A helical surface that mixes charged and hydrophobic side chains poses an awkward problem. To cover the hydrophobic ones, a binder must push water away from the charges beside them, and then offer those charges something in return. Our surface belongs to the bacterial large ribosomal subunit protein uL22, and our binder is a nanobody. Every structure and binding outcome here is computed, and none is measured.

The target reads: MEAKAIEKYIRISPRKVKYVIDIVKKKPVEEAIGILSLTPNRAAVYVKKAIQSASANATENFKEYKVAEDDLVIKEIYVNEGPTLKRFKPRARGRADRVLKRTSHITVLVSDENKKNLVKKGKKSNVKNKQSKKEAKV

The starting nanobody reads: QVQLQESGGGLVQAGGSLRLSCAASGSSFLKVMFGWYRQAPGKQRELVAVISKRSSVYADSVKGRFTISRDNAKNTVYLQMDSLRPEDTAVYYCNAQHFTNIGANYWGQGTQVTVSS

The predicted pose of the binder on its target:
């Protein structure tokens, strides 16, 4: 099962959004939300919202299949350029400067393909540094 | 609905350890992500650690000293705090939020941790 969300007209440049997206692409939704919650920038807030919206769509649209929220993985996430907004910045002596503000559209696709996440990692000797069942990538 | 109750706070010497517990009750324990927040006097509440079903993430200020864990059989989340410093003094709050319901947050009442120098 797959579900999608699009957050449009975000007043952050696509380049700034892409940096955040690259941190979380292909990760489980729950891990991505945790990482974004600890990432101190405006783009992370919007990327988190988009992921949460896609996850909500998955659980709502497929209620009869009992899709578990914590089994969702980010299948695709990308940013497209939205409209460029023209603004005028007030200046002394009555003149105004034109300022261009770029916008973004964030697209998130989530999936419940749980078999991709069945490889167990991170268990181990958790008297060490990671306690929950996290594990390194192979 | 999730109800949260923290325990395990107290007074401890610098360099010591404490283990906080957050007992969760209600119908959705496995559908939420848990976090520990803290608020020191005169500061804003800050996120310290987050745990989901399969992963945990930590603030840089506590990495290597604090460990978040969960026991699904007891519906309890823990924060093991080692190598405590006076700047860790704060009220510690347990938080639960749904992955998919952006407005659904649940908070405990908090437990005081005081680290003396």
């Amino acid at each position: 099962m797959e579900a999608k969300a699009i957050e449009k007209y975000i007043r952050i440049s696509p380049r700034k959004v892409k940096y955040v997206i690259d941190i979380v692409k292909k990760k489980p939704v729950e891990e991505a939300i945790g990482i974004l919650s600890l990432t101190p920038n405006r783009a992370a807030v919007y990327v988190k919202k988009a992921i949460q919206s896609a996850s909500a769509n998955a659980t709502e649209n497929f209620k009869e299949y009992k899709v578990a929220e914590d089994d969702l993985v980010i299948k695709e996430i990308y940013v497209n350029e939205g409209p460029t907004l023209k603004r005028f910045k007030p200046r002394a002596r009555g003149r105004a400067d034109r300022v261009l503000k770029r916008t973004s559209h964030i697209t998130v696709l989530v999936s419940d393909e749980n078999k991709k996440n069945l490889v167990k990692k991170g268990k181990k000797s958790n008297v060490k540094n990671k306690q929950s069942k996290k594990e390194a990538k192979v | 609905q999730v109800q949260l109750q923290e325990s395990g706070g107290g007074l401890v010497q610098a360099g010591g350890s404490l283990r906080l517990s957050c007992a969760a009750s209600g119908s959705s324990f496995l559908k939420v992500m848990f976090g520990w927040y803290r608020q020191a006097p005169g500061k804003q509440r800050e996120l310290v650690a987050v745990i989901s079903k399969r992963s945990s993430v930590y603030a840089d200020s506590v990495k290597g000293r604090f460990t978040i864990s969960r026991d699904n059989a007891k519906n309890t989340v823990y924060l093991q705090m080692d190598s405590l410093r006076p700047e860790d003094t704060a009220v510690y709050y347990c938080n639960a939020q749904h992955f998919t319901n952006i407005g659904a947050n649940y908070w405990g009442q908090g437990t005081q941790v005081t680290v003396s120098s």

Numbering runs sequentially along each chain, with no antibody scheme. Edits are always to the binder, and each mutant is built on the running best and compared with it. We begin with a design that the model cannot place on the target with confidence.

The first mutant has aspartate in place of Ser55 and isoleucine in place of Val57, both in CDR2. For the complex, this is predicted to be an affinity-reducing change. Neither version settles convincingly on the target, so we have no contacts to explain the loss.

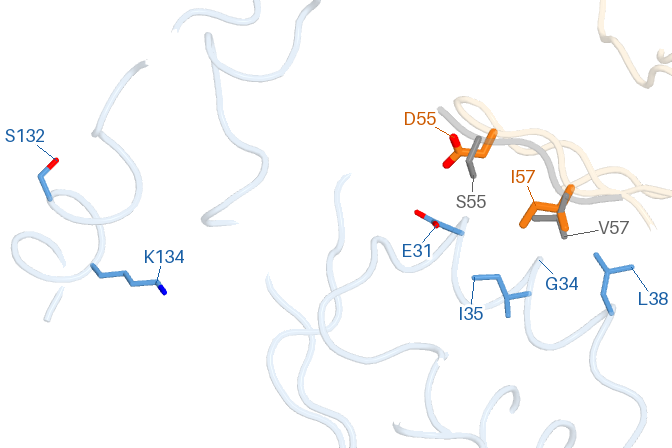
Binder Asp55 and Ile57 with target Glu31, Gly34, Ile35 and Leu38; in the close-ups, old side chains are gray, new ones orange and target residues blue. The close-ups each come from a single predicted structure, whose polar contacts are dashed; a bond that most other predictions lack is treated as absent in the text.

Next comes tryptophan in place of Arg54 in CDR2, with asparagine in place of Ile102 in CDR3. This mutant is modelled as a weaker binder than the running best. It gives up a positive charge and an aliphatic side chain, but with the placement still uncertain, we cannot say which matters.

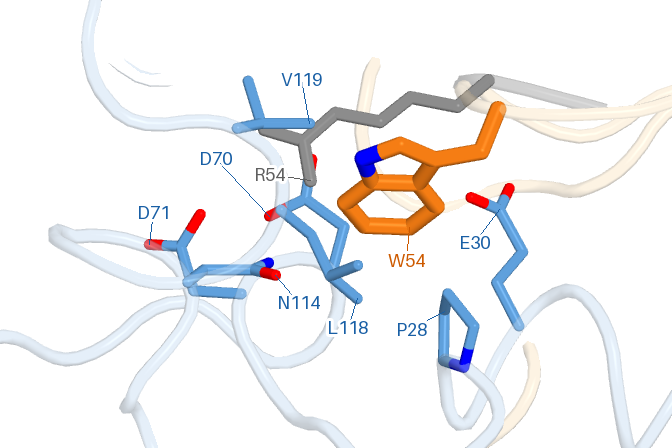
Tryptophan in place of binder Arg54, with target Glu30, Asp70 and Asp71.

Now take leucine in place of Phe99 and valine in place of Thr100, neighbors in CDR3. Predicted binding improves, and we carry both forward. A credible complex appears, with Leu99 against target Glu30 and Glu69, and Val100 against target Ser55, Ala56, Thr59 and Glu69. Leucine is more flexible than an aromatic ring, and valine is roughly threonine's shape without a hydroxyl to dehydrate. Either could help the loop lie against the helices.

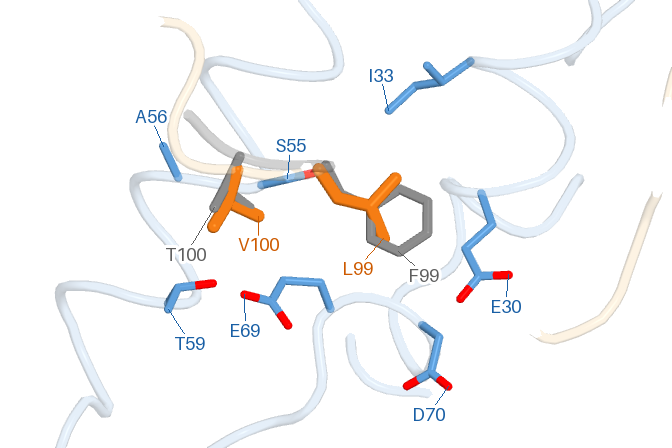
Binder Leu99 and Val100 with target Glu30, Ile33, Ser55, Ala56, Thr59 and Glu69.

Serine in place of Lys53 in CDR2, together with glycine in place of Leu99, is computed to lower affinity. In the running best, Lys53 forms a salt bridge with target Asp70 and a backbone hydrogen bond to target Glu30. The mutant has no dependable placement, plausibly because it loses both that charge and the leucine's packing.

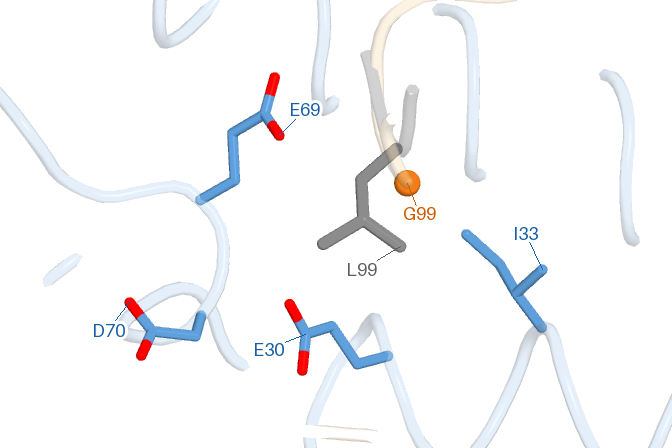
Glycine in place of binder Leu99, with target Glu30, Ile33, Glu69 and Asp70.

With tyrosine in place of Val50 in CDR2 and asparagine in place of Leu99, we get a weaker predicted binder. The docking again becomes uncertain. Val50 lies against target Gly34, where the helix backbone is close and a ring may not fit. Asparagine, meanwhile, puts a polar amide where leucine offered hydrocarbon.

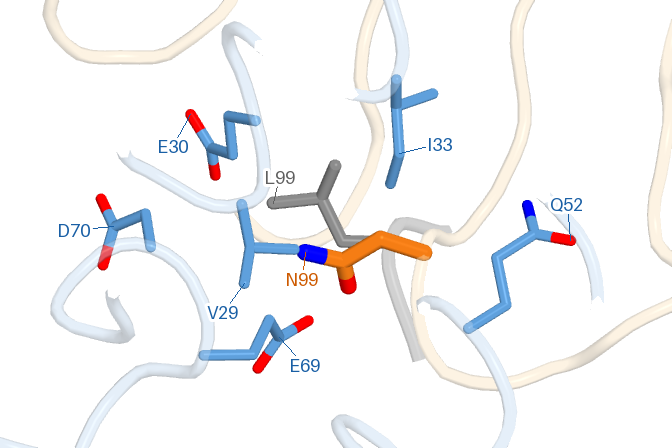
Asparagine in place of binder Leu99, with target Glu30, Ile33, Gln52 and Glu69.

Consider isoleucine in place of Val57 and tryptophan in place of Ala59, both in CDR2. Modelled binding worsens sharply. Val57 had rested on target Gly34, Ile35 and Leu38, while Ala59 only grazed that leucine. The mutant cannot be placed reliably. Crowding by the large indole is a reasonable guess, though isoleucine may contribute.

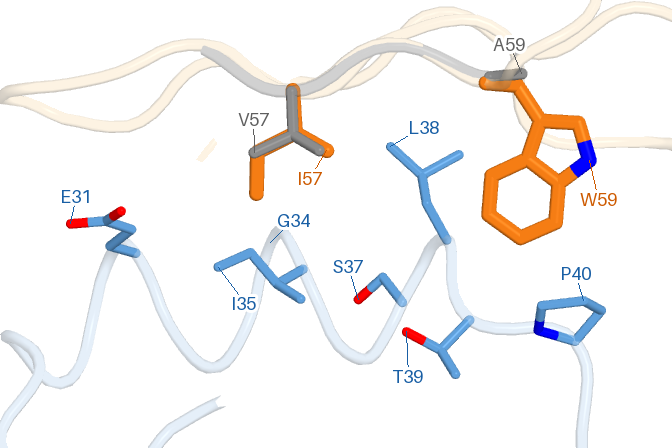
Binder Ile57 and Trp59, laid onto the earlier design's pose, with target Gly34, Ile35 and Leu38.

Here is a single edit, tyrosine in place of Asn101 in CDR3. It is predicted to enhance affinity, and it joins the running best. The credit belongs to this edit, yet neither side chain holds a consistent contact with the target, so the contacts leave the gain unexplained.

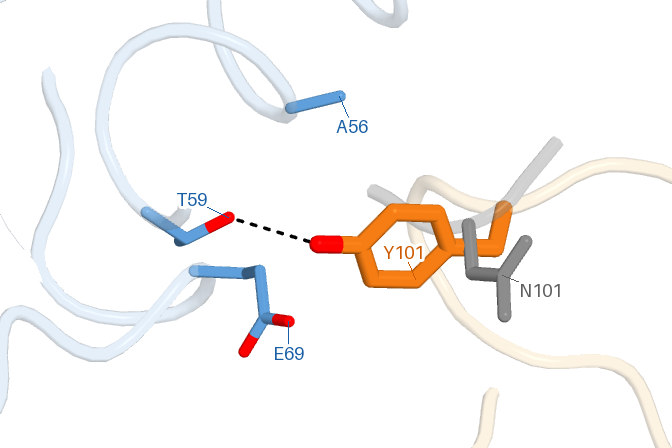
Tyrosine in place of binder Asn101, with target Ala56, Thr59 and Glu69.

The mutant with glycine in place of Ala59 and valine in place of Leu99 is expected to bind more weakly. Position 59 brushes target Leu38 either way. Leu99, however, now reaches target Glu30, Ile33, Glu69 and Asp70, with a backbone hydrogen bond to target Gln52, and valine keeps only the packing on Glu30. Binder Met33 picks up contact with that glutamate, while binder Arg54 loses its backbone bond to it. Valine seems too short to span the site.

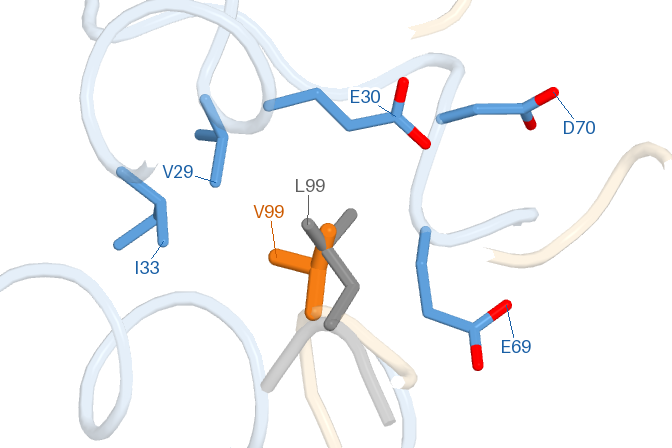
Valine in place of binder Leu99, with target Glu30, Ile33, Glu69 and Asp70.

What about asparagine in place of Arg54 and asparagine in place of His98 in CDR3? Computed binding worsens. Arg54 makes salt bridges with target Glu30 and Asp71 and a hydrogen bond to the backbone of target Asp70. Asparagine retains just the backbone bond to Glu30, and binder Leu99 also slips off target Asp70. Position 98 is marginal in both versions, so the likelier cause is losing a long, positive side chain among acids.

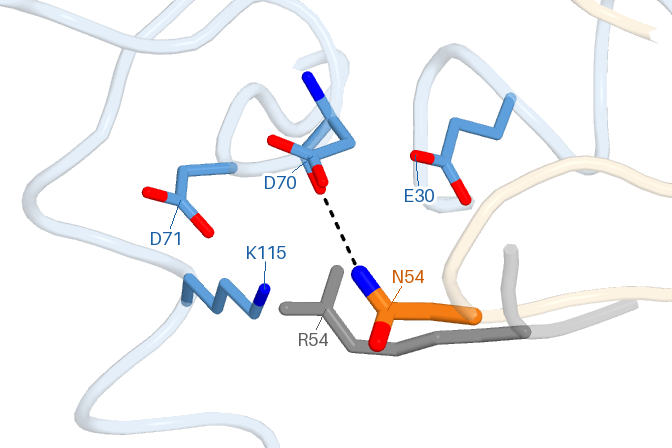
Asparagine in place of binder Arg54, with target Glu30, Asp70 and Asp71.

Valine in place of Ser52 in CDR2, paired with valine in place of Leu99, is a change predicted to reduce affinity. Val52 still touches target Glu30 but lacks serine's hydrogen bond, and Val99 only skims target Ile33, Gln52 and Glu69. Binder Arg54 loses its bridge to target Asp71, and binder Val100 leaves target Ser55. Both loops appear to sit less snugly.

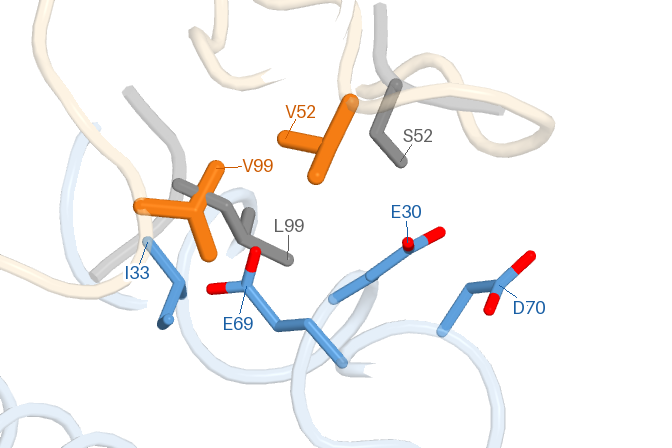
Binder Val52 and Val99 with target Glu30, Ile33, Glu69 and Asp70.

Threonine in place of Ser55 gives a stronger predicted binder than the running best, and we keep it. Serine simply lay against target Glu31. Threonine packs on both Glu31 and Glu30 of the target, and hydrogen bonds to Glu30 through side chain and backbone. Its extra methyl group may hold the hydroxyl in a useful orientation. Across the interface, binder Tyr101 gains a hydrogen bond to target Glu60.

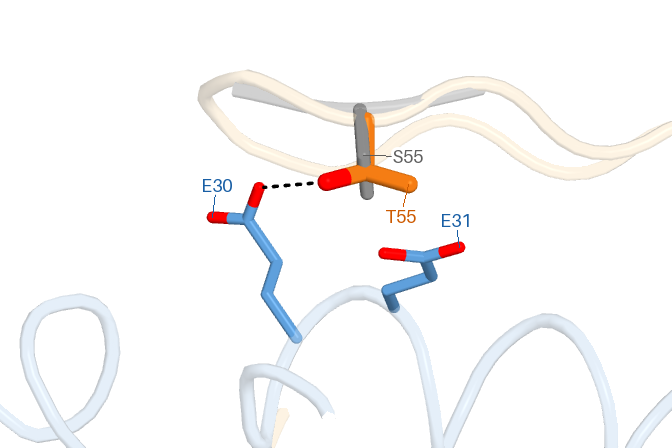
Threonine in place of binder Ser55, the old binder laid onto the new pose, with target Glu30 and Glu31.

We turn to phenylalanine in place of Val57 and leucine in place of Val100. Predicted binding worsens greatly, and no trustworthy complex remains. Both valines had been lying on helices, Val57 on target Gly34, Ile35 and Leu38, and Val100 on target Ser55, Ala56 and Glu69. Either larger side chain might prop the binder away from the surface.

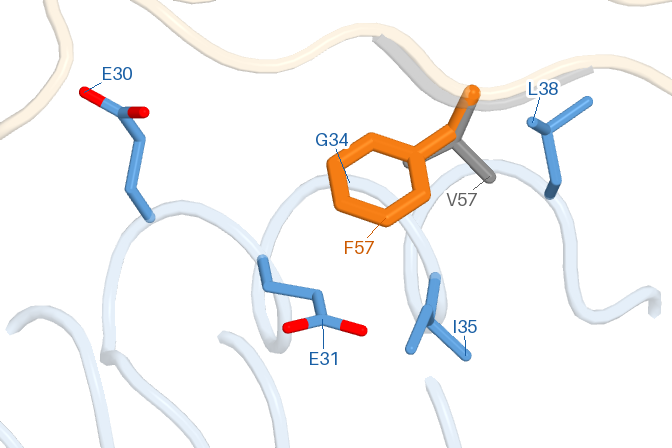
Phenylalanine in place of binder Val57, laid onto the earlier design's pose, with target Gly34, Ile35 and Leu38.

Glycine in place of Ser52, with glutamate in place of Gln97 in CDR3, is modelled as affinity-enhancing, and both edits stay. Gln97 hardly reached target Lys48, whereas glutamate forms a salt bridge with it. Glycine surrenders serine's hydrogen bond to target Glu30, but binder Met33 now packs on that residue. Binder Tyr101 loses a hydrogen bond to target Thr59. The new charge pair is an attractive explanation, although the room left by glycine may count too.

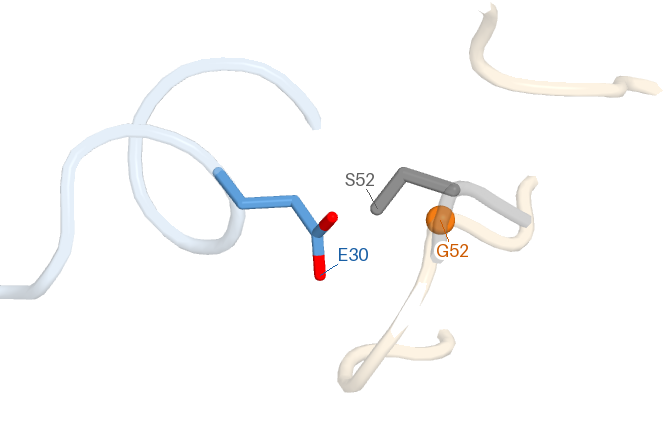
Glycine in place of binder Ser52, with target Glu30.

The mutant carrying methionine in place of Gly52 and proline in place of Thr55 is computed to be a far weaker binder. Its placement becomes unreliable. Proline has neither the hydroxyl nor the backbone NH that threonine can offer target Glu30, and methionine adds bulk beside the same glutamate. Either could unseat CDR2.

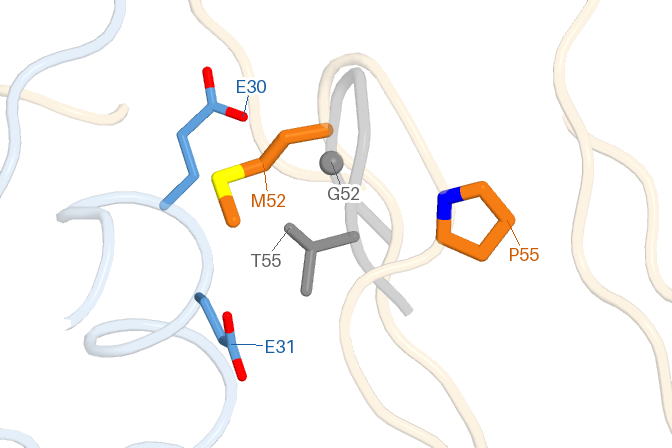
Binder Met52 and Pro55 with target Glu30 and Glu31.

Now we have alanine in place of Gly52 and valine in place of Ile102. Expected binding worsens. Alanine packs on target Glu30 while binder Met33 loses its contact there, as though the two compete for space. Ile102 had covered target Lys49 and Gln52, and the shorter valine reaches only the glutamine. Both small shifts may contribute.

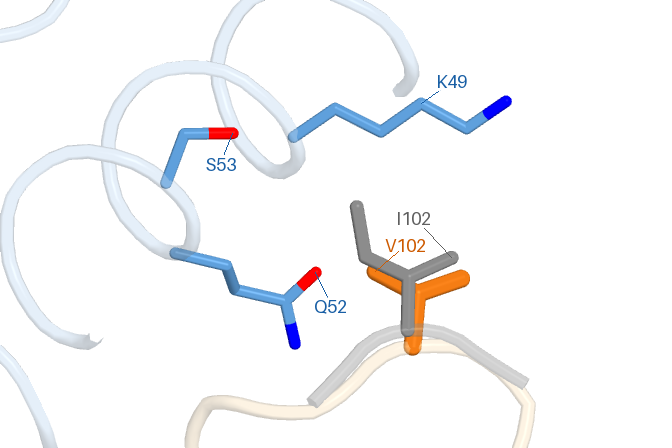
Valine in place of binder Ile102, with target Lys49, Gln52 and Ser53.

Aspartate in place of Gly52, with glutamine in place of Arg54, brings a large predicted reduction in affinity. Arg54 had been bridging to target Asp70 and Asp71, and the mutant finds no convincing arrangement. Electrostatics offers a likely reason, since we remove a positive charge from an acidic patch and add a negative one beside target Glu30.

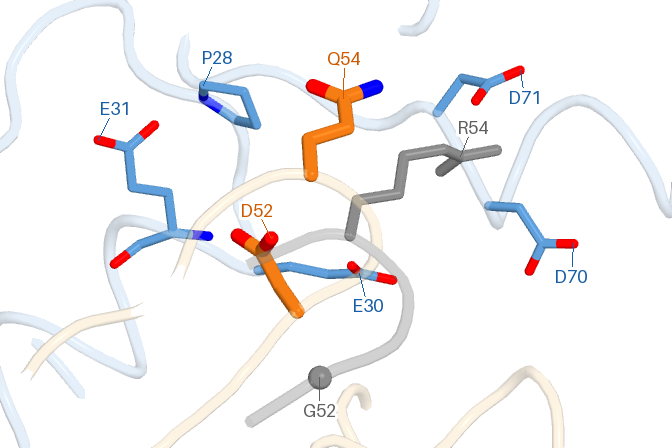
Binder Asp52 and Gln54 with target Glu30, Glu31, Asp70 and Asp71.

With arginine in place of Gly52 and asparagine in place of Leu99, the model gives a much weaker binder than the running best. Again the docking is in doubt. Arginine has a suitable charge for target Glu30 but may find no room, and asparagine is unlikely to reproduce leucine's packing around target Ile33. We cannot separate the two effects.

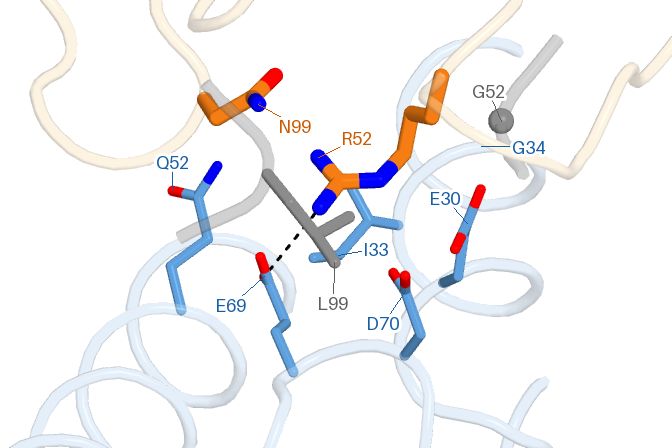
Binder Arg52 and Asn99 with target Glu30, Ile33, Gln52 and Glu69.

Then there is tyrosine in place of Val32 in CDR1, with leucine in place of Val57. Predicted binding improves, and we keep both. Position 32 has no lasting target contact before or after, and Leu57 stays on target Gly34 and Ile35 while letting go of Leu38. These contacts do not explain the gain or tell us which edit provides it.

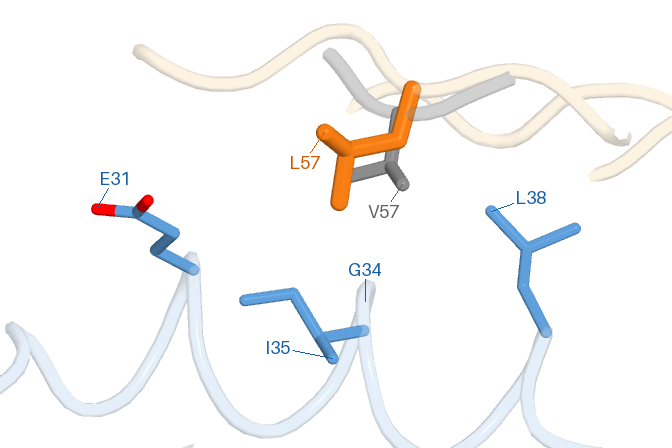
Leucine in place of binder Val57, with target Glu31, Gly34, Ile35 and Leu38.

That mutant is our overall best, with a confidently modelled interface and far better predicted binding than the start. It carries Tyr32, Gly52, Thr55, Leu57, Glu97, Leu99, Val100 and Tyr101.

Its sequence reads: QVQLQESGGGLVQAGGSLRLSCAASGSSFLKYMFGWYRQAPGKQRELVAVIGKRTSLYADSVKGRFTISRDNAKNTVYLQMDSLRPEDTAVYYCNAEHLVYIGANYWGQGTQVTVSS

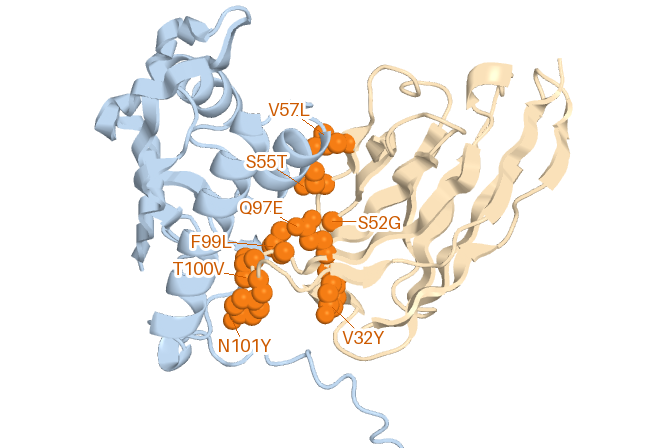
The whole final complex, with the target pale blue, the binder pale orange and the side chains that differ from the start as orange spheres.

So what does this target want? The predictions favor matching its charges locally. Binder Lys53 and Arg54 meet target Asp70 and Asp71, binder Lys31 meets target Glu69, and binder Glu97 meets target Lys48. Target Glu30 is the hub, taking backbone hydrogen bonds from binder residues 53 to 55 and a side-chain bond from Thr55. Beside it, glycine is favored at binder position 52. Of the gains, only those from Thr55 and Tyr101 are isolated by single edits, and that tyrosine ends up lying on target Ala56 and bonding to target Glu60.

Among the charges, the predictions favor medium-sized aliphatic side chains. Binder Leu99 spans target Glu30, Ile33, Glu69 and Asp70, Val100 covers target Ser55 and Ala56, and Ile102 covers target Lys49 and Gln52. Binder Val50, Leu57 and framework Leu47 line the target helix from Gly34 to Leu38. With the caution that these lessons come from paired edits, the predictions disfavor shortening Leu99 or making it polar, removing the positive charge at 53 or 54, putting a side chain back at 52, placing proline at 55, and pressing aromatic rings against that helix from 50, 57 or 59.